Fitting a minibinder to a DUF5753 domain

A surface that mixes greasy side chains with charged and polar ones poses a double problem: a binder must shield the first kind from water without stranding the second. The target here, a DUF5753 domain-containing protein from Actinomadura, offered such a surface, with leucines and aromatic rings on its helices and strands and acidic residues nearby. Every structure and outcome below was computed, and none was measured in an experiment.

Target sequence: MTRRTDKKKAYWDKGDSLLAWTVIDEAVLARPVGGAEVMRKQLEHLLELATLSHVSLRVVPFSSGEHMGLDGSMQIFGLEDRDVAYSGALNGGRLIETPGEVRELSITSDRIGVKAASEEAAREIVEQYLERYT

Starting binder, 92 residues: MEPEIVDEDTGDELVLSVSEPNEDGLYTIELVVNGEPDPPAEIDRAAFVLIASSAILSPVKGVSFKQIVKLLKLMIESQRKKREKEKAAAAQ

The binder met the target mainly through two helices. Each trial edited the template, meaning the best design so far, and was compared with it. Edits always refer to binder residues.

Trial 1 made Gln67→Asn in the second helix, where the glutamine lay against target Leu95 and hydrogen-bonded to its backbone. Predicted affinity hardly moved, and the template stayed. The shorter amide touched target Tyr86 and bonded to the backbone of Gly93 instead, apparently an even exchange.

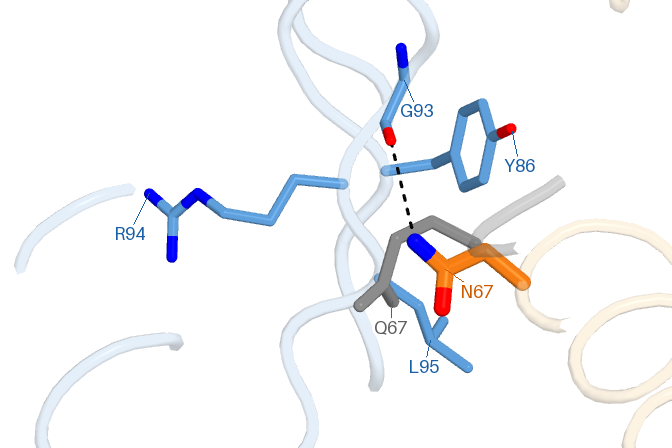
Gln67→Asn near target Tyr86, Gly93 and Leu95, with the old side chain in gray, the new one in orange and target residues in blue. Throughout, dashed lines are the polar contacts of just the one model drawn; the discussion ignores those that don't recur across predictions.

Trial 2 combined Ala46→Met with Leu71→Arg. The alanine, in the first helix, touched target Leu52, while the leucine, in the second, sat against target Phe77, Tyr86 and Leu95. Predicted affinity fell steeply, and both edits were dropped. The variant could not be placed reliably on the target, so its contacts were unknown. Burying a charge in that greasy cluster was a plausible cause, although neither edit was tested alone.

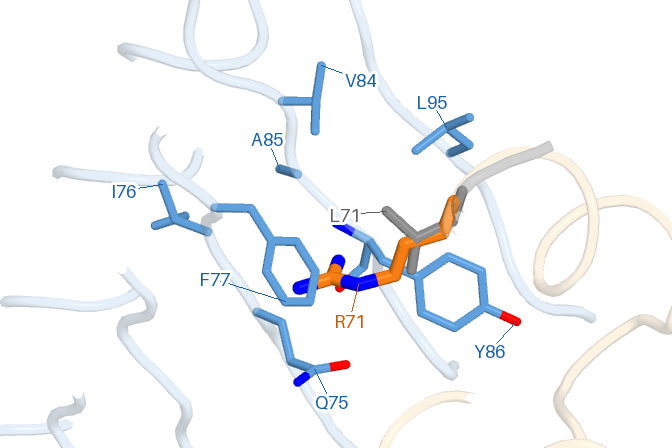
Leu71→Arg, with the variant laid onto the earlier design's pose, near target Phe77, Tyr86 and Leu95.

Trial 3 tried Leu57→Asn at the end of the first helix. The leucine contacted target Ile24 and Gln75 and made a backbone hydrogen bond with Ser73. The prediction for affinity was essentially unchanged, so the leucine stayed. Asparagine only grazed target Val28, but binder Ser54 gained a hydrogen bond to target Gln75, and binder Pro59 reached target Leu90. These gains may have offset the losses.

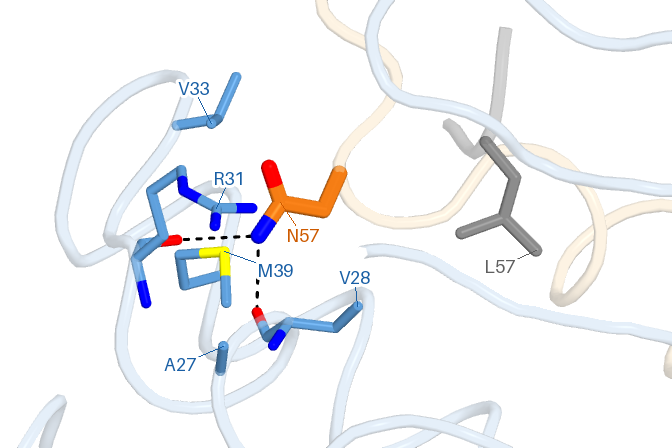
Leu57→Asn, with the old binder laid onto the new pose, near target Val28, Arg31 and Val33.

Trial 4 paired Leu50→Ile with Ser78→Asp. The leucine, in the first helix, nestled among target Leu18, Ala20, Leu49 and Phe77. The serine, in the second, touched target Leu79 and bonded to the backbone of Glu80. Predicted affinity rose sharply, and this variant became the template. Isoleucine kept the leucine's partners and added target Leu52 and Val55, suggesting that its branched shape filled the hydrophobic patch better. Aspartate preserved the serine's contacts, though it brought a negative charge near target Glu80. The credit could not be divided between the edits.

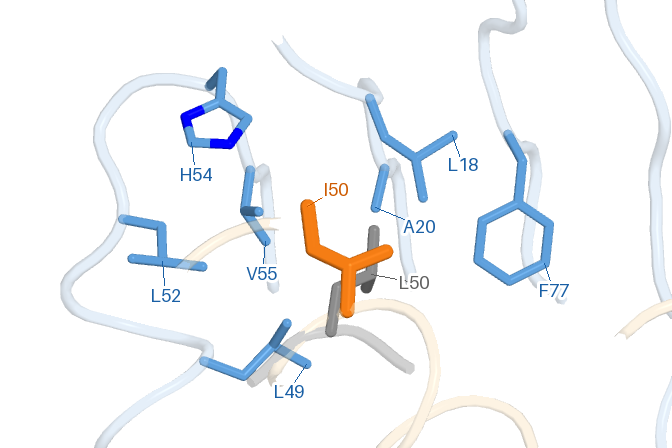
Leu50→Ile among target Leu18, Ala20, Leu49, Leu52, Val55 and Phe77.

Trial 5 made Ala46→Glu, replacing the methyl group that touched target Leu52. Predicted affinity held level, and the edit was not kept. Glutamate still met target Leu52 and also reached His54. The position probably lay near enough to the rim for a charge to remain in water.

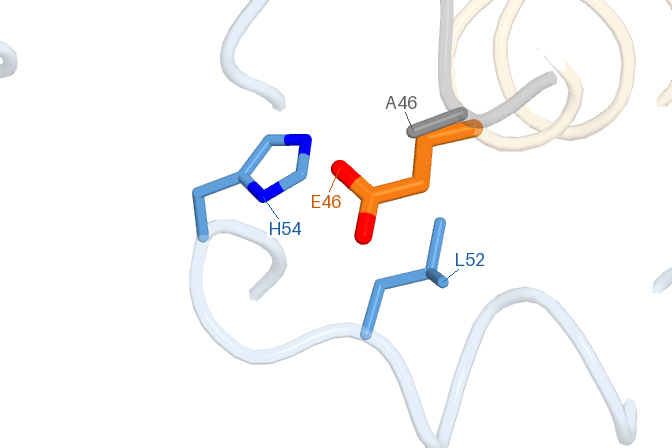
Ala46→Glu beside target Leu52 and His54.

In trial 6 the edit was Val49→Phe, in the first helix, where the valine fitted against target Glu48, Leu49 and Leu52. Predicted affinity fell, leaving the template as it was. Phenylalanine contacted target His45 and Glu48, with a backbone hydrogen bond to the histidine, but lost both leucines. The ring seemed too large for the valine's niche.

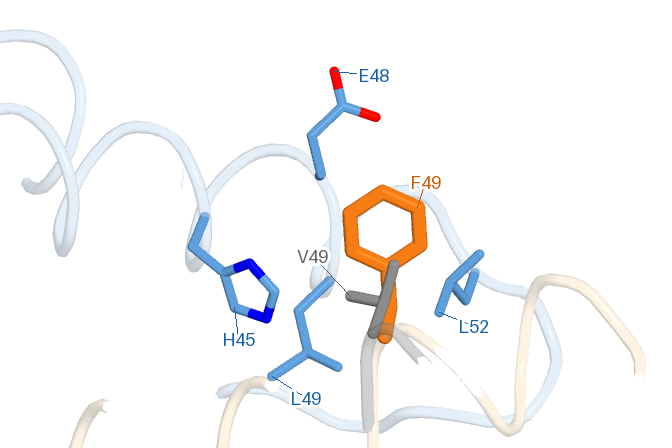
Val49→Phe near target His45, Glu48, Leu49 and Leu52.

Trial 7 introduced Ile56→Val and Met75→Val. The isoleucine, in the first helix, rested on target Gln42 and His45, and the methionine, in the second, on target Leu18 and Phe77. A large fall in predicted affinity ruled the pair out. Binder Val56 traded target His45 for Met39, and binder Val75 no longer reached target Phe77. The whole binder shifted and loosened its hold on target Leu52. Shortening both side chains probably left gaps, though either might have mattered more.

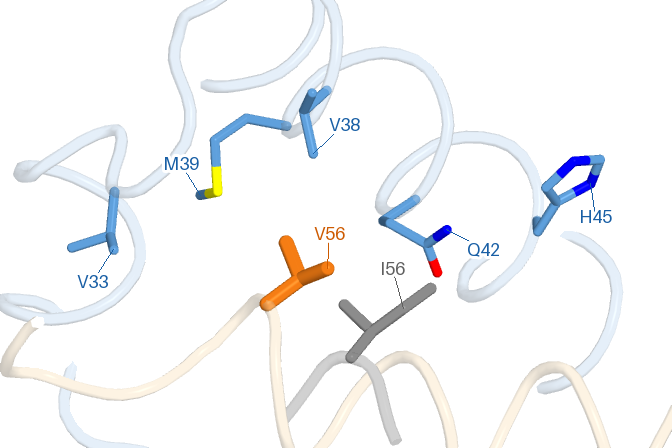
Ile56→Val near target Met39, Gln42 and His45.

Trial 8 tested Lys82→Ala, far along the second helix, where the lysine lay against target Asp16 and hydrogen-bonded to its backbone. Predicted affinity dropped a long way, and the lysine was retained. Alanine only brushed target Glu80, and the binder moved, giving up contacts with target Ala20 and Leu52. A long, positive side chain apparently tethered this end to the target's acidic loops.

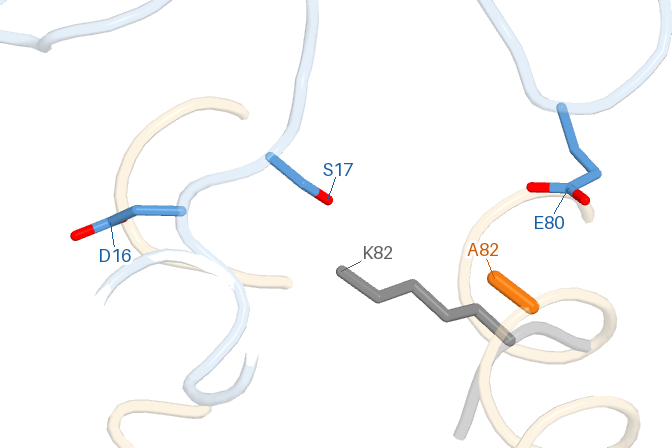
Lys82→Ala near target Asp16, Ser17 and Glu80.

Trial 9 joined Ala46→Leu to Leu57→Arg. The alanine touched target Leu52, and in this template the leucine met target Ile24, Leu46 and Gln75. Predicted affinity fell, and neither edit was carried forward. Binder Leu46 added target Ser17 and His54, whereas binder Arg57 left the old partners for target Val33. Since asparagine had been tolerated at 57 in the starting design, losing the leucine was an incomplete explanation. Arginine's bulk or charge may have hurt, as may the larger residue at 46.

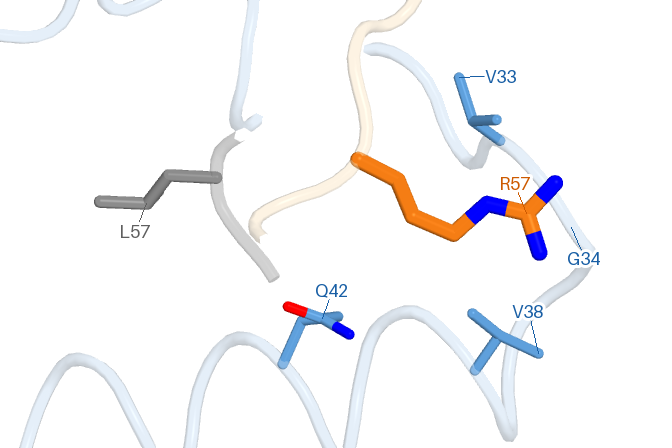
Leu57→Arg, with the old binder laid onto the new pose, near target Val33, Val38 and Gln42.

Trial 10 brought together Val49→Trp, at the contact with target Glu48, Leu49 and Leu52, and Lys82→Glu, at the bond to the backbone of target Asp16. The pair sent predicted affinity far down and was discarded. Tryptophan touched target His45 and Leu49, glutamate lost the bond and lay near the like charge of target Glu80, and the binder settled in a different position. Both crowding and repulsion were plausible, given the earlier single edits at these sites.

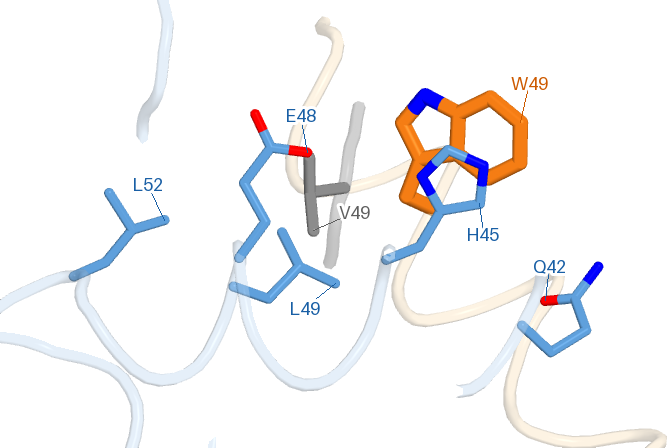
Val49→Trp near target His45, Glu48, Leu49 and Leu52.

Trial 11 made Val63→Arg at the start of the second helix, where the valine had no consistent contact with the target. Predicted affinity rose, and the variant took over as the template. Arginine found no consistent partner either. Binder Ser64 gained target Gly93 and binder Leu74 gained target Leu95, but the same additions had brought no benefit in trial 5. The contacts therefore did not explain the rise.

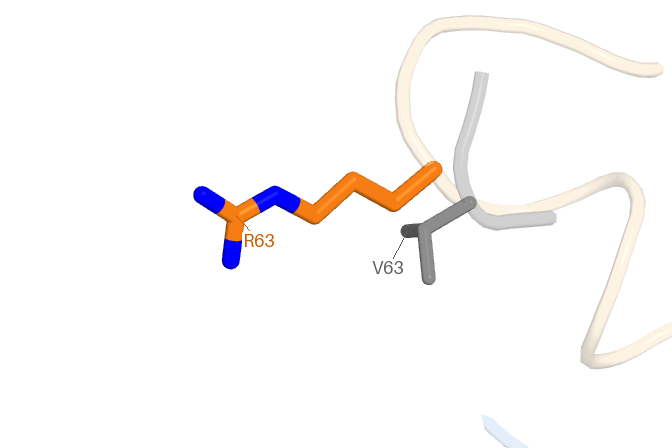
Val63→Arg, with no target residue close enough to be drawn.

Trial 12 tried Ser53→Leu in the first helix, where the serine sat against target Leu49. Predicted affinity fell heavily, so the serine remained. Leucine touched target His45 and Leu46 as well as Leu49, yet binder Phe48 lost target His45, and binder Val49 and Ile50 lost target Leu52. The extra bulk probably wedged the helix away, showing how one residue can gain contacts at its neighbours' expense.

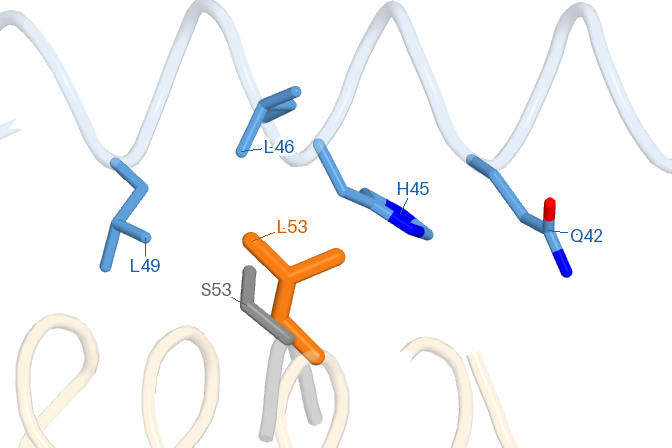
Ser53→Leu against target His45, Leu46 and Leu49.

Trial 13 exchanged one positive side chain for another with Lys82→Arg, at the hydrogen bond to the backbone of target Asp16. No real change in predicted affinity followed, and the template stood. Arginine bonded to the backbone of target Gly15, Asp16 and Ser17 and touched Glu80. Either long, positive residue seemed sufficient, perhaps because extra bonds at an exposed edge merely replace bonds to water.

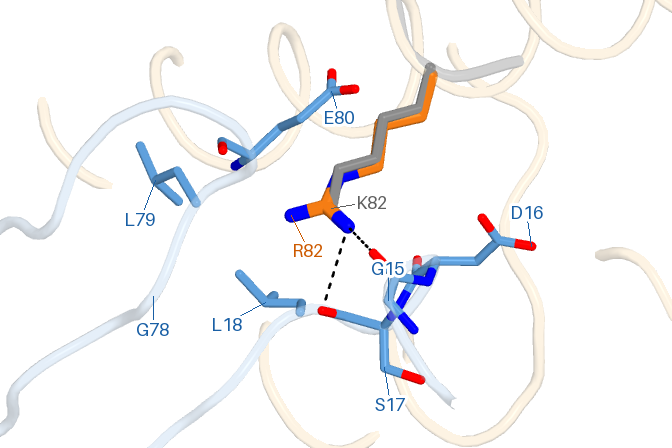
Lys82→Arg near target Gly15, Asp16, Ser17 and Glu80.

Trial 14 made Ser54→His, at a first-helix position that touched target Phe77. The result was a large fall in predicted affinity, and the edit was set aside. Histidine kept that contact and hydrogen-bonded to target Gln75, but binder Leu57 lost target Ile24 and its bond with Ser73, while binder Phe48 lost target His45. The ring probably needed more room than the site allowed.

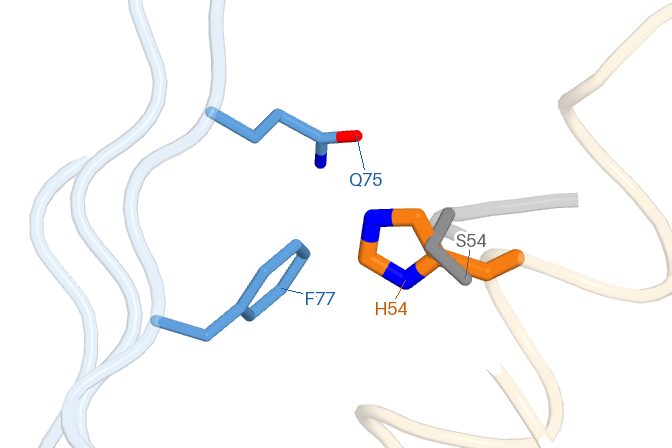
Ser54→His beside target Gln75 and Phe77.

Trial 15 combined Val49→Phe with Ile56→Val. The original valine met target Glu48, Leu49 and Leu52, and the isoleucine met target Gln42 and His45. Predicted affinity fell markedly, and the template was kept. Phenylalanine again missed both leucines, and the new valine retained only target Gln42. The fall exceeded that for phenylalanine alone, hinting at a cost from shortening position 56, although the templates differed.

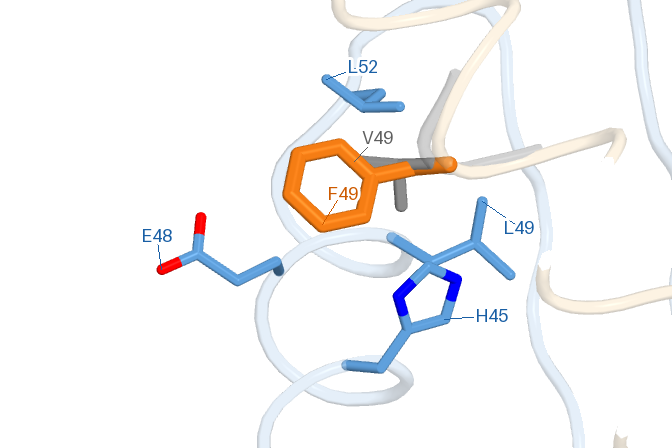
Val49→Phe near target His45, Glu48, Leu49 and Leu52.

Trial 16 paired Ile56→Val, at the contact with target Gln42 and His45, with Val60→Asp, in the loop between the helices, where the valine had no regular target partner. Predicted affinity ended far below the template's, and both edits were abandoned. Binder Val56 made a backbone hydrogen bond with target Gln42 but again lost His45. Aspartate touched target Gly92, while binder Ser58 lost its bond to target Gln75. Every variant with valine at 56 had fared poorly, which cast suspicion on it without isolating it.

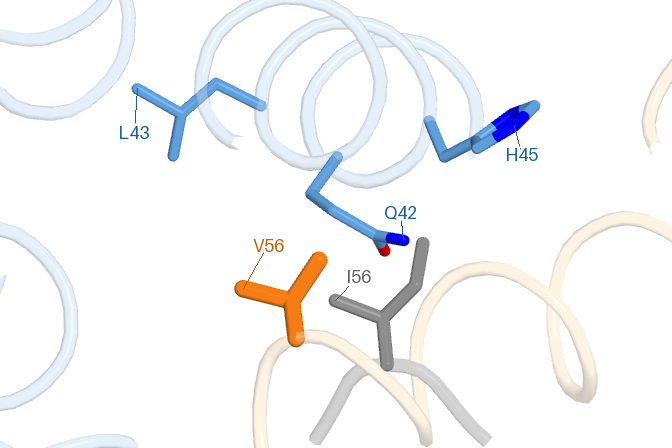
Ile56→Val near target Gln42, Leu43 and His45.

Trial 17 made Ile76→Ala in the second helix, at a residue with no lasting target contact. Predicted affinity fell substantially, and the isoleucine stayed. Alanine made no such contact either, but on the first helix binder Ala46 and Val49 lost target Leu52, and binder Phe48 lost target His45. The isoleucine may have braced the binder's own fold, holding its helices in position.

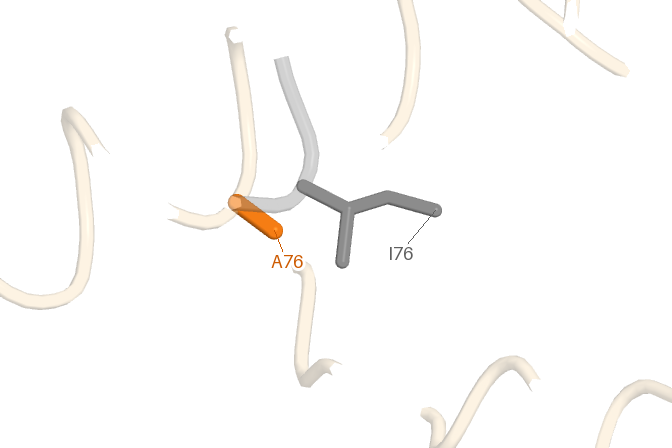
Ile76→Ala, with no target residue close enough to be drawn.

The best design overall was the template from trial 11, carrying Leu50→Ile, Ser78→Asp and Val63→Arg. Its predicted affinity was far above that of the starting binder, and its interface was modelled with confidence.

Final sequence: MEPEIVDEDTGDELVLSVSEPNEDGLYTIELVVNGEPDPPAEIDRAAFVIIASSAILSPVKGRSFKQIVKLLKLMIEDQRKKREKEKAAAAQ

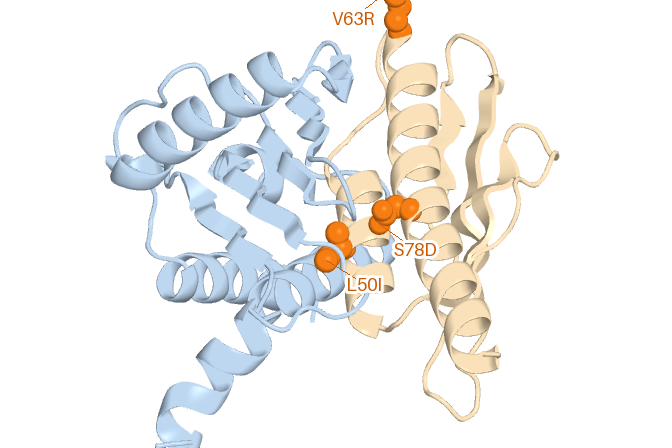
The whole final complex, with the target in pale blue, the binder in pale orange and the side chains that differ from the start as orange spheres.

The predictions favored a closely fitted hydrophobic centre. On the binder's first helix, that meant compact Val49 against target Leu49 and Leu52, Ile50 in the patch between target Leu18, Val55 and Phe77, and probably a full-length Ile56 against target Gln42 and His45. The small binder residues Ser53 and Ser54 appeared to let this helix sit close. On the second helix, binder Leu71 and Met75 covered target Phe77 and its greasy neighbours, although both were changed only alongside other edits.

At the edges, the predictions favored lysine or arginine at binder position 82, facing target Asp16, and arginine over valine at 63, for reasons that stayed unclear. Binder Asp78 came with Ile50, so its own worth was unknown. Salt bridges from binder Arg45 to target Glu48 and from binder Lys70 to target Glu97 persisted untested, while binder positions 46, 57 and 67 each tolerated a polar replacement. The changes the predictions argued against were bulk at binder positions 49, 53 and 54, a short or acidic residue at 82, probably a charge at 71, and trimming Ile76, which mattered despite having no steady hold on the target.